# Shaping an antibody against a bacterial DUF4440 protein

Our target was a bacterial protein containing a DUF4440 domain. The site spanned a short strand and a neighbouring helix, with hydrophobic side chains set among mostly acidic ones.

The target sequence: MDARLAARELRALEPIFHRSAAGSPRSAFEAMVDEQYWEVGASGAVYEREFVLDVVEERHRGEPEDRGLHVDDFAVRLLEGDTWLVTYALLQDERHSRRSTIWQRRGERWVALYHQGTLS

The starting antibody Fv: VH: QVQLVQSGAEVKKPGSSVKVSCKASGYTFTDHVHHWVRQAPGQGLEWIGVILPGYDFLAYNQKFKGRATITADKSTSTAYMELSSLRSEDTAVYYCARVGPPRSSFYYSMLVWGQGTLVTVSS VL: QIQLTQSPSSLSASVGDRVTITCSASSSSDRFYWYQQKPGKAPKAWIYKISNLHSGVPSRFSGSGSGTDYTLTISSLQPEDFATYYCQQSDSMRRTFGGGTKVEIK

Co-folded model of the target and the binder:
Amino acid sequence: MDARLAARELRALEPIFHRSAAGSPRSAFEAMVDEQYWEVGASGAVYEREFVLDVVEERHRGEPEDRGLHVDDFAVRLLEGDTWLVTYALLQDERHSRRSTIWQRRGERWVALYHQGTLS
Amino acid sequence: QVQLVQSGAEVKKPGSSVKVSCKASGYTFTDHVHHWVRQAPGQGLEWIGVILPGYDFLAYNQKFKGRATITADKSTSTAYMELSSLRSEDTAVYYCARVGPPRSSFYYSMLVWGQGTLVTVSS
Amino acid sequence: QIQLTQSPSSLSASVGDRVTITCSASSSSDRFYWYQQKPGKAPKAWIYKISNLHSGVPSRFSGSGSGTDYTLTISSLQPEDFATYYCQQSDSMRRTFGGGTKVEIK
């Protein structure tokens, strides 16, 4: 897969869980993540897959409430096979963080394996 | 020692607002889910809403029709619940409660409760 | 939107009696909990995920569920069990409480 095409497709998915329409069902988010997905929030807290899905499902049940997201320094890098690293800077209201997501291309779709934020 | 300490009792007039505070200690405030629950005199428990400060997550019971506002001050480890356009039926004890740690086998149980804040709405 | 119907609303029983409190939900879930509340106090987490006792809860308490019907049972009522018990079910991050069952000692 061409890195330019991967960057375009992955940019359309990032920031993860913030690019879905209001009212998206839980199954849409389940399809975006691996069975063993987990993440680290920008403050260092560890969140398991089922907890993340609960939060994201609830956030999208109605009109999403917070949309002040700005992405800078978006980059993609092929690690090996179909596995890609995404990195970017995120400005969320007044907070700056650096984000990384490990994505895997599976057929015609992308599945996230891991996400981490770090306050900067 | 893990605890939640709430602000003191308040007497309010109809149409005004109240802001109840809930100060956390003994744990990392931003990593935990906090709920607000109220109980009118002689009545059962009613869920108001939830905040996860480190994840910028909020949700509300629709019954409050935008009258409730839940916020957090990460620097002071304090959650707030503000209720506007008060009515006499808003007279209740207001509780904050923290759930179990995100990775625990008993997560979603409301394990740590504040002492409650009585809000009385009378003319 | 979860609906919980808890019954009875109150009961009187003697020390040593077997007490059963029921809660009927509009949908089935293992995210089902019980809380104990004594007068003038905040609720205490009592039972989690249908049947698991929180630390410090006496073994005379048990919880069960089948389909959408859930029970809390006290096998031999003790004076300290005098309280109101609430069932609670979670839908994602939302919480719904039952109406409560006040247990009074005869």

Every structure here was predicted, and every outcome was computed from those structures rather than measured. H: and L: mark the antibody's heavy and light chains, each numbered sequentially, and target residues have no prefix. Each trial began from the best design so far, the parent sequence.

## Trial 1

We began with H:Y55L + H:R103S. In CDR-H2, the tyrosine hydrogen-bonded to E39 and lay against Y47, V55 and R59. In CDR-H3, the arginine touched V46 and formed a salt bridge with E48.

The pair scored above the start and became the parent sequence. H:L55 kept Y47 and made a backbone hydrogen bond to R59, while H:S103 only grazed E48. Nearby, H:P102 reached F51 and H:Y107 bonded to D54, so smaller side chains may have let the loops settle.

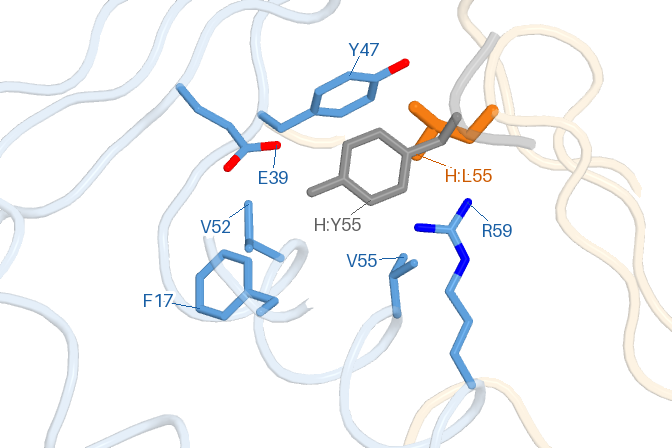
H:Y55L is shown near E39, Y47, V55 and R59, with the old side chain gray, the new one orange and target residues blue. These views use one predicted model apiece and draw its polar contacts as dashes; the text follows the consensus of the predictions, so the two can differ.

## Trial 2

Next came H:F57M + H:A59K + H:P102D. The CDR-H2 phenylalanine rested on V55, E58 and R59, the alanine on E58, and the CDR-H3 proline on Y47 and F51.

This design ranked far worse. Its pose was too uncertain to read contacts from, though a charged aspartate beside two aromatic rings was one plausible cost.

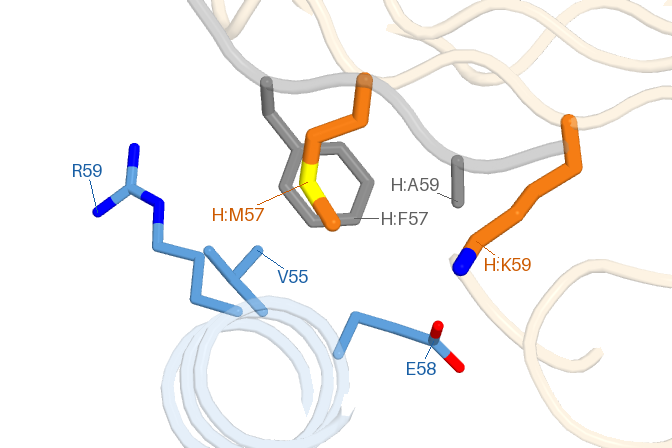
H:F57M and H:A59K are shown with V55, E58 and R59.

## Trial 3

In H:L52V + H:M110L, the CDR-H2 leucine had touched F51, while the CDR-H3 methionine had no lasting contact.

The ranking was essentially unchanged, and the parent sequence stayed. H:V52 still reached F51, suggesting that a shorter aliphatic side chain sufficed, and H:L110 remained off the target. Elsewhere, H:L55 gained V55 and H:D56 paired with R95, but H:Y107 lost its bond to D54.

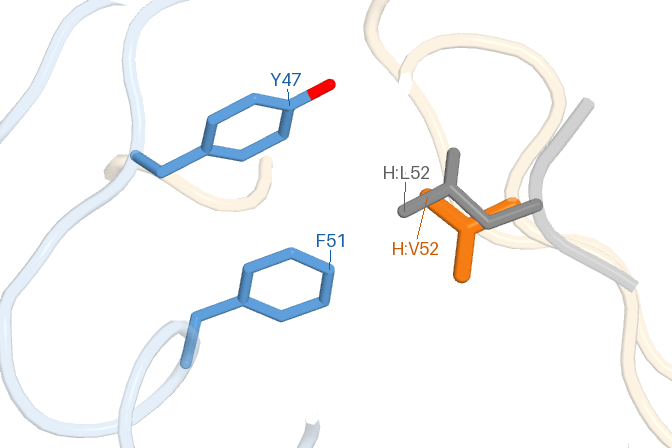
H:L52V is shown beside Y47 and F51.

## Trial 4

H:L55H + H:S103P replaced the leucine that met Y47 and R59, and the serine that skimmed E48.

The variant underperformed in silico. H:H55 hardly reached either partner. H:P103 touched V46 and H:Y108 picked up F51, but H:P102 and H:Y107 both lost that ring, and H:Y107 lost its D54 bond. Histidine may have been too polar, or proline may have bent the loop.

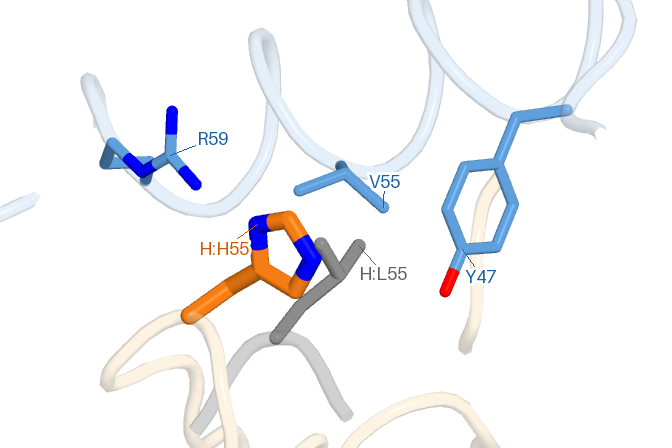
H:L55H is shown with Y47, V55 and R59.

## Trial 5

Both chains changed in H:V99T + H:S105R + L:M93L. Neither CDR-H3 residue had a stable contact, whereas the CDR-L3 methionine lay across F51, D54 and V55.

These swaps were predicted to strengthen binding, and all were carried forward. L:L93 kept the same partners, H:R105 reached E48, and H:T99 stayed off the target. H:S103 also gained a backbone-to-backbone hydrogen bond with V46. Pairing with the strand may have anchored CDR-H3, although no single swap could be credited.

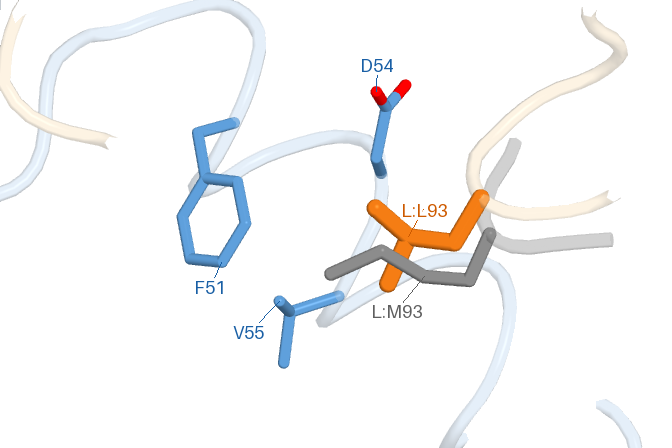
L:M93L is shown against F51, D54 and V55.

## Trial 6

Then came H:P102N + L:R31Y. The proline sat on Y47 and F51, its backbone bonded to that of E48. The CDR-L1 arginine formed salt bridges with E50 and D54, close to the positive R26.

The result scored far below the parent sequence. H:N102 preserved the proline's contacts, but L:Y31 offered only packing and a hydrogen bond at E50, and H:S103 lost its bond to V46. Losing that bond and the charge pairing probably outweighed any relief from R26.

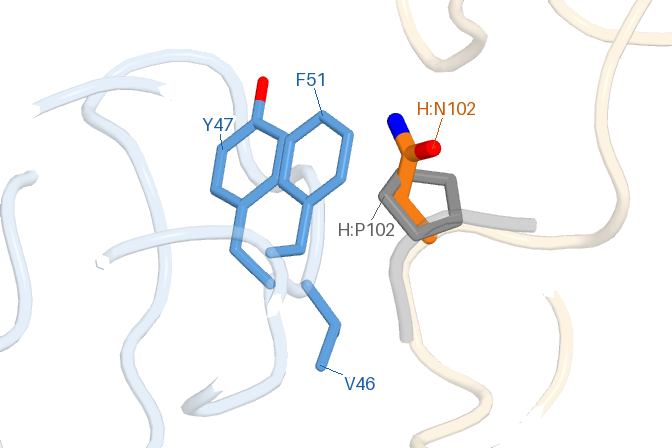
H:P102N is shown with V46, Y47 and F51.

## Trial 7

This trial combined H:L55W + H:R105Y + L:S92H. The leucine had contacted Y47, V55 and R59, and the arginine E48. The CDR-L3 serine had hydrogen-bonded to E58 and the D54 backbone.

It ranked worse, even though H:W55 added F51, V52 and a hydrogen bond to Y47. H:Y105 made no sustained contact, L:H92 bonded to E57 instead, and L:L93 lost F51. Tryptophan's wider coverage apparently did not offset the other changes.

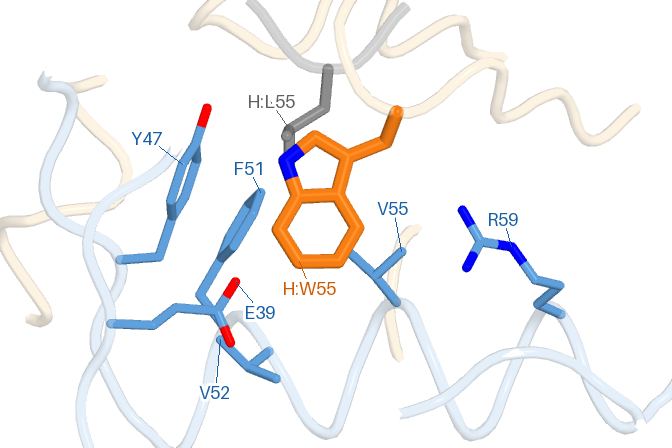
H:L55W is shown among Y47, F51, V52, V55 and R59.

## Trial 8

H:A59Y + H:S103Y put rings in place of two small residues. The alanine had brushed E58, and the serine had held V46 through packing and a backbone bond.

Predicted binding weakened sharply. The tyrosines touched E58 and V46 respectively, but CDR-H3 lost its backbone bonds to both V46 and E48. Added bulk may have pulled the loop out of line with the strand.

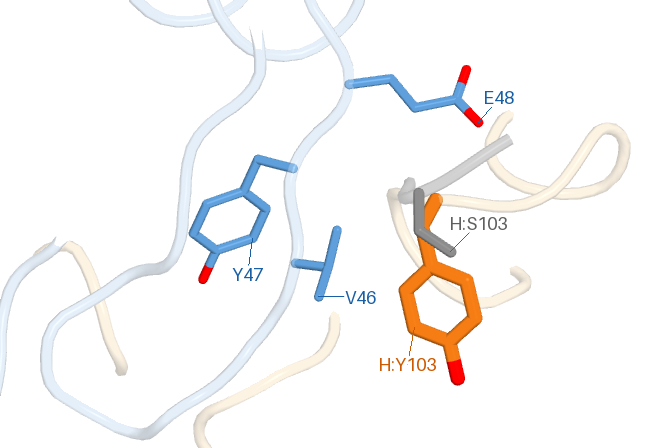
H:S103Y is shown alongside V46, Y47 and E48.

## Trial 9

H:P102D + H:S103Q + L:R94N changed the proline on Y47, E48 and F51, the serine on V46, and a CDR-L3 arginine salt-bridged to E58.

The design fell far below the parent sequence, and its pose shifted. H:D102 and L:N94 had no stable partners, while H:Q103 moved onto F51. Heavy-chain salt bridges appeared at R95 and E63, but light-chain ones to E50 and R61 vanished. Removing several anchors together probably unseated the antibody.

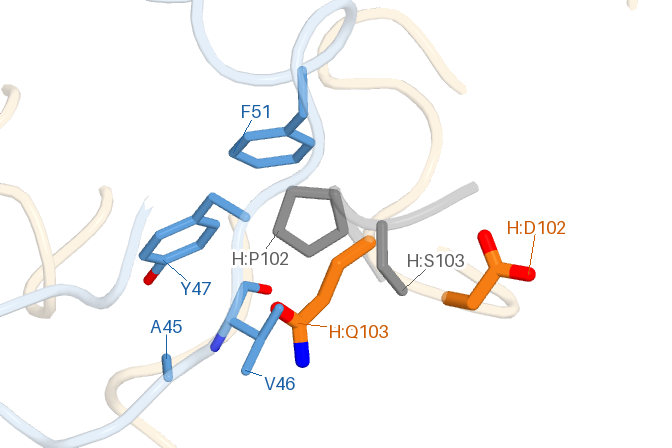
H:S103Q and H:P102D are shown near A45, V46, Y47 and F51, with the old binder overlaid on the new pose.

## Trial 10

With H:S103V + L:L93H, the swaps fell on the serine bonded to V46 and the leucine spanning F51, D54 and V55.

This pair underperformed by a wide margin in silico. Both new side chains touched the same residues as before, yet the backbone bonds to V46 and E48 disappeared, as did the bond from L:S92 to E58. Branched valine may have distorted the loop, and polar histidine may have suited the hydrophobic patch poorly.

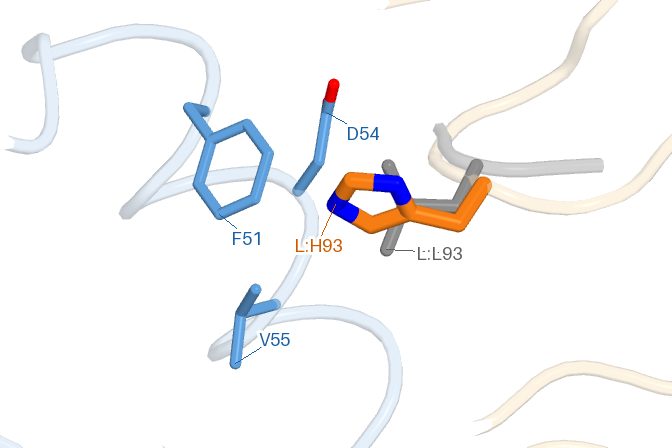
L:L93H is shown with F51, D54 and V55.

## Trial 11

L:R31G + L:L93Y involved only the light chain: the arginine paired with E50 and D54, and the leucine on F51, D54 and V55.

It ranked far worse, and no reliable pose emerged. Glycine could not supply those salt bridges and tyrosine might have crowded the helix, but there were no contacts to confirm either explanation.

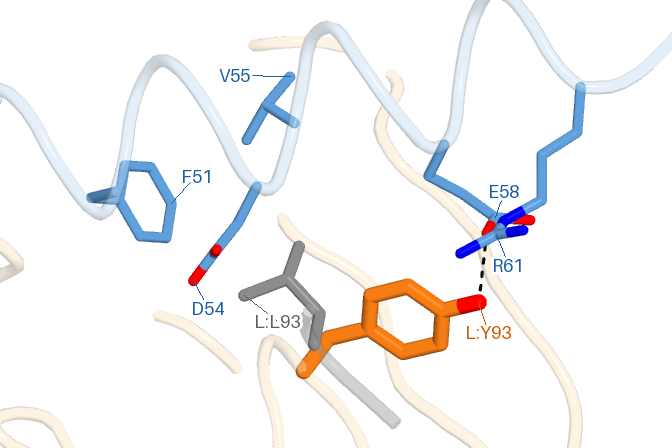
L:L93Y is shown near F51, D54, V55, E58 and R61.

## Trial 12

We returned to CDR-H2 with H:L52I + H:F57L. The leucine had touched F51, and the phenylalanine V55, E58 and R59.

The variant outperformed the parent sequence in silico and replaced it. H:I52 kept F51, and H:L57 kept V55 and E58. Around them, H:L55 gained F51, H:A59 met E58 and H:Y107 pressed against D54, although L:S92 lost its hold on E58. The reshaped hydrophobic surface may have fitted the helix more closely.

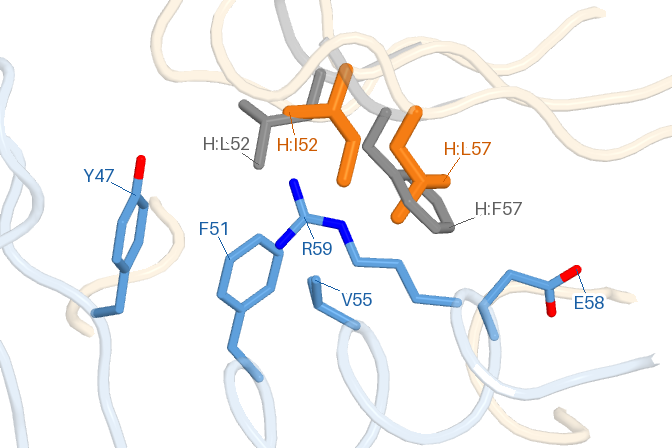
H:F57L and H:L52I are shown with Y47, F51, V55, E58 and R59.

## Trial 13

H:L55Y + L:S92T restored the original tyrosine where leucine now met Y47, F51, V55 and R59. The serine had touched E57 and bonded to the D54 backbone.

The combination scored below the parent sequence. L:T92 bonded to E58 and R61, but H:Y55 lacked the backbone bond to R59, and both it and H:L57 lost V55. This again suggested that leucine fitted here better than a ring.

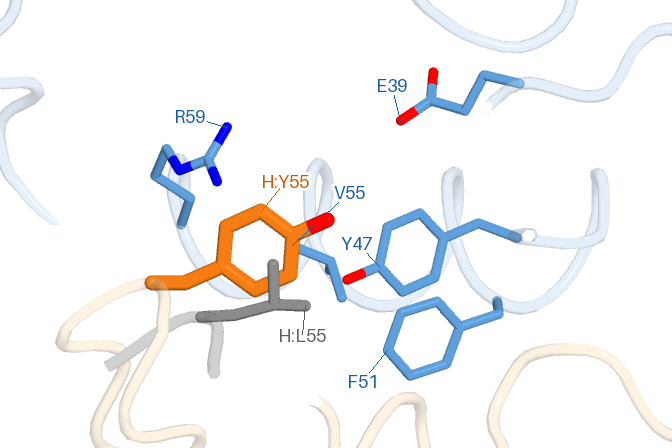
H:L55Y is shown among E39, Y47, F51, V55 and R59.

## Trial 14

Next was H:S104G + H:Y107F + L:R31W. The serine had only skimmed E48, whereas the CDR-H3 tyrosine lay against E48, E50, F51 and D54, bonding to D54 and the backbone of E50 and F51. The arginine had paired with E50 and D54.

The swaps were predicted to weaken binding. H:G104 had no stable contact, H:F107 kept only F51, and L:W31 merely leaned on E50. This acidic stretch seemed to prefer a hydroxyl and a positive charge, though their contributions were not separated.

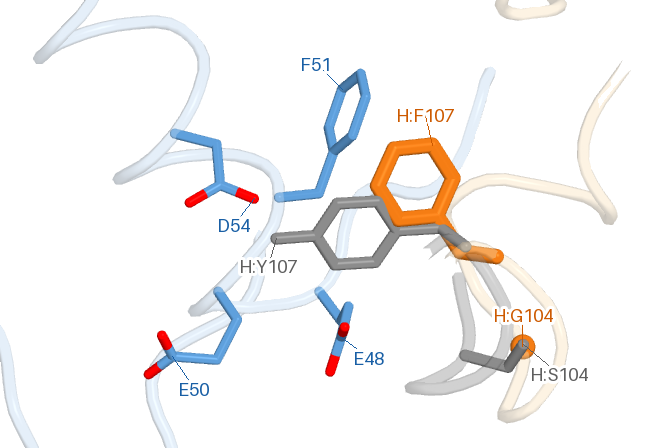
H:Y107F and H:S104G are shown with E48, E50, F51 and D54.

## Trial 15

H:I52L + H:S103R brought back two starting residues, replacing the isoleucine on F51 and the serine bonded to V46.

The design ranked worse. H:L52 still touched F51, and H:R103 regained its salt bridge with E48. However, both backbone bonds to V46 and E48 went, H:P102 lost Y47, and H:L55 lost F51. The salt bridge apparently could not make up for the looser fit.

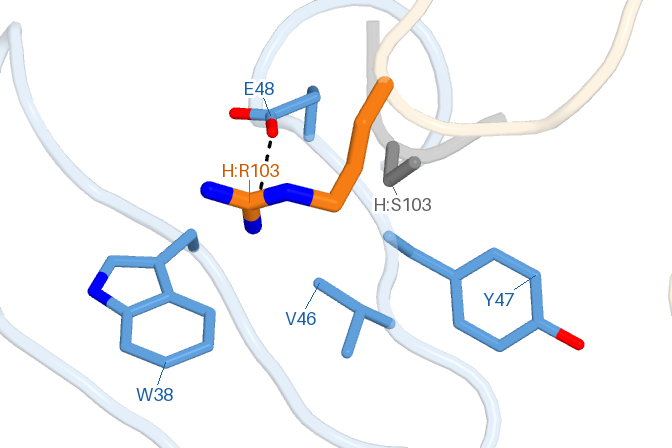
H:S103R is shown beside W38, V46, Y47 and E48.

## Trial 16

In H:D31Y + H:R105Y, the CDR-H1 aspartate had rested on A45, while the arginine no longer had a steady partner.

The variant scored about level with the parent sequence and was not kept. H:Y31 added G44, and H:Y105 stayed off the target. H:L57 lost E58 and H:Y107 lost some packing, so gains and losses may have cancelled.

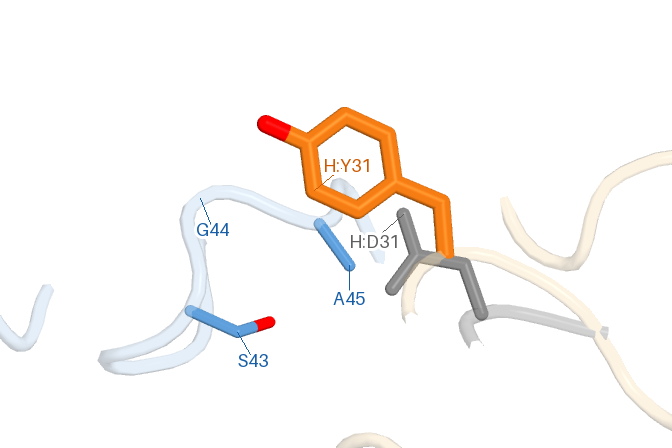
H:D31Y is shown with S43, G44 and A45.

## What this target wanted

The best design came from trial 12 and ranked far better than the start. It carried H:L52I + H:Y55L + H:F57L + H:V99T + H:R103S + H:S105R + L:M93L.

Its sequence: VH: QVQLVQSGAEVKKPGSSVKVSCKASGYTFTDHVHHWVRQAPGQGLEWIGVIIPGLDLLAYNQKFKGRATITADKSTSTAYMELSSLRSEDTAVYYCARTGPPSSRFYYSMLVWGQGTLVTVSS VL: QIQLTQSPSSLSASVGDRVTITCSASSSSDRFYWYQQKPGKAPKAWIYKISNLHSGVPSRFSGSGSGTDYTLTISSLQPEDFATYYCQQSDSLRRTFGGGTKVEIK

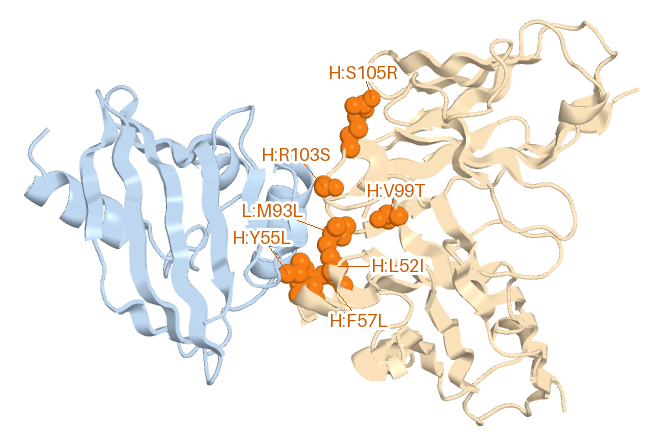
The final complex is shown with the target pale blue, the binder pale orange and side chains that differ from the start as orange spheres.

Because the swaps came in groups, the preferences at single positions remained inferences. Over the hydrophobic patch of Y47, F51 and V55, the predictions favored medium-sized aliphatic side chains: H:I52, H:L55, H:L57 and L:L93. Along the strand, they favored H:P102 and a small H:S103, with their backbones bonded to E48 and V46. Around the charged rim, they favored keeping the hydroxyl of H:Y107 near D54, positive L:R31 at E50 and D54, positive L:R94 at E58, and negative L:D91 at R61.

The predictions argued against rings at H:55 or L:93, polar replacements for H:P102, anything larger than serine at H:103, and removing the charge at L:31. Above all, they favored preserving the backbone pairing of CDR-H3 over adding side-chain contacts at its expense.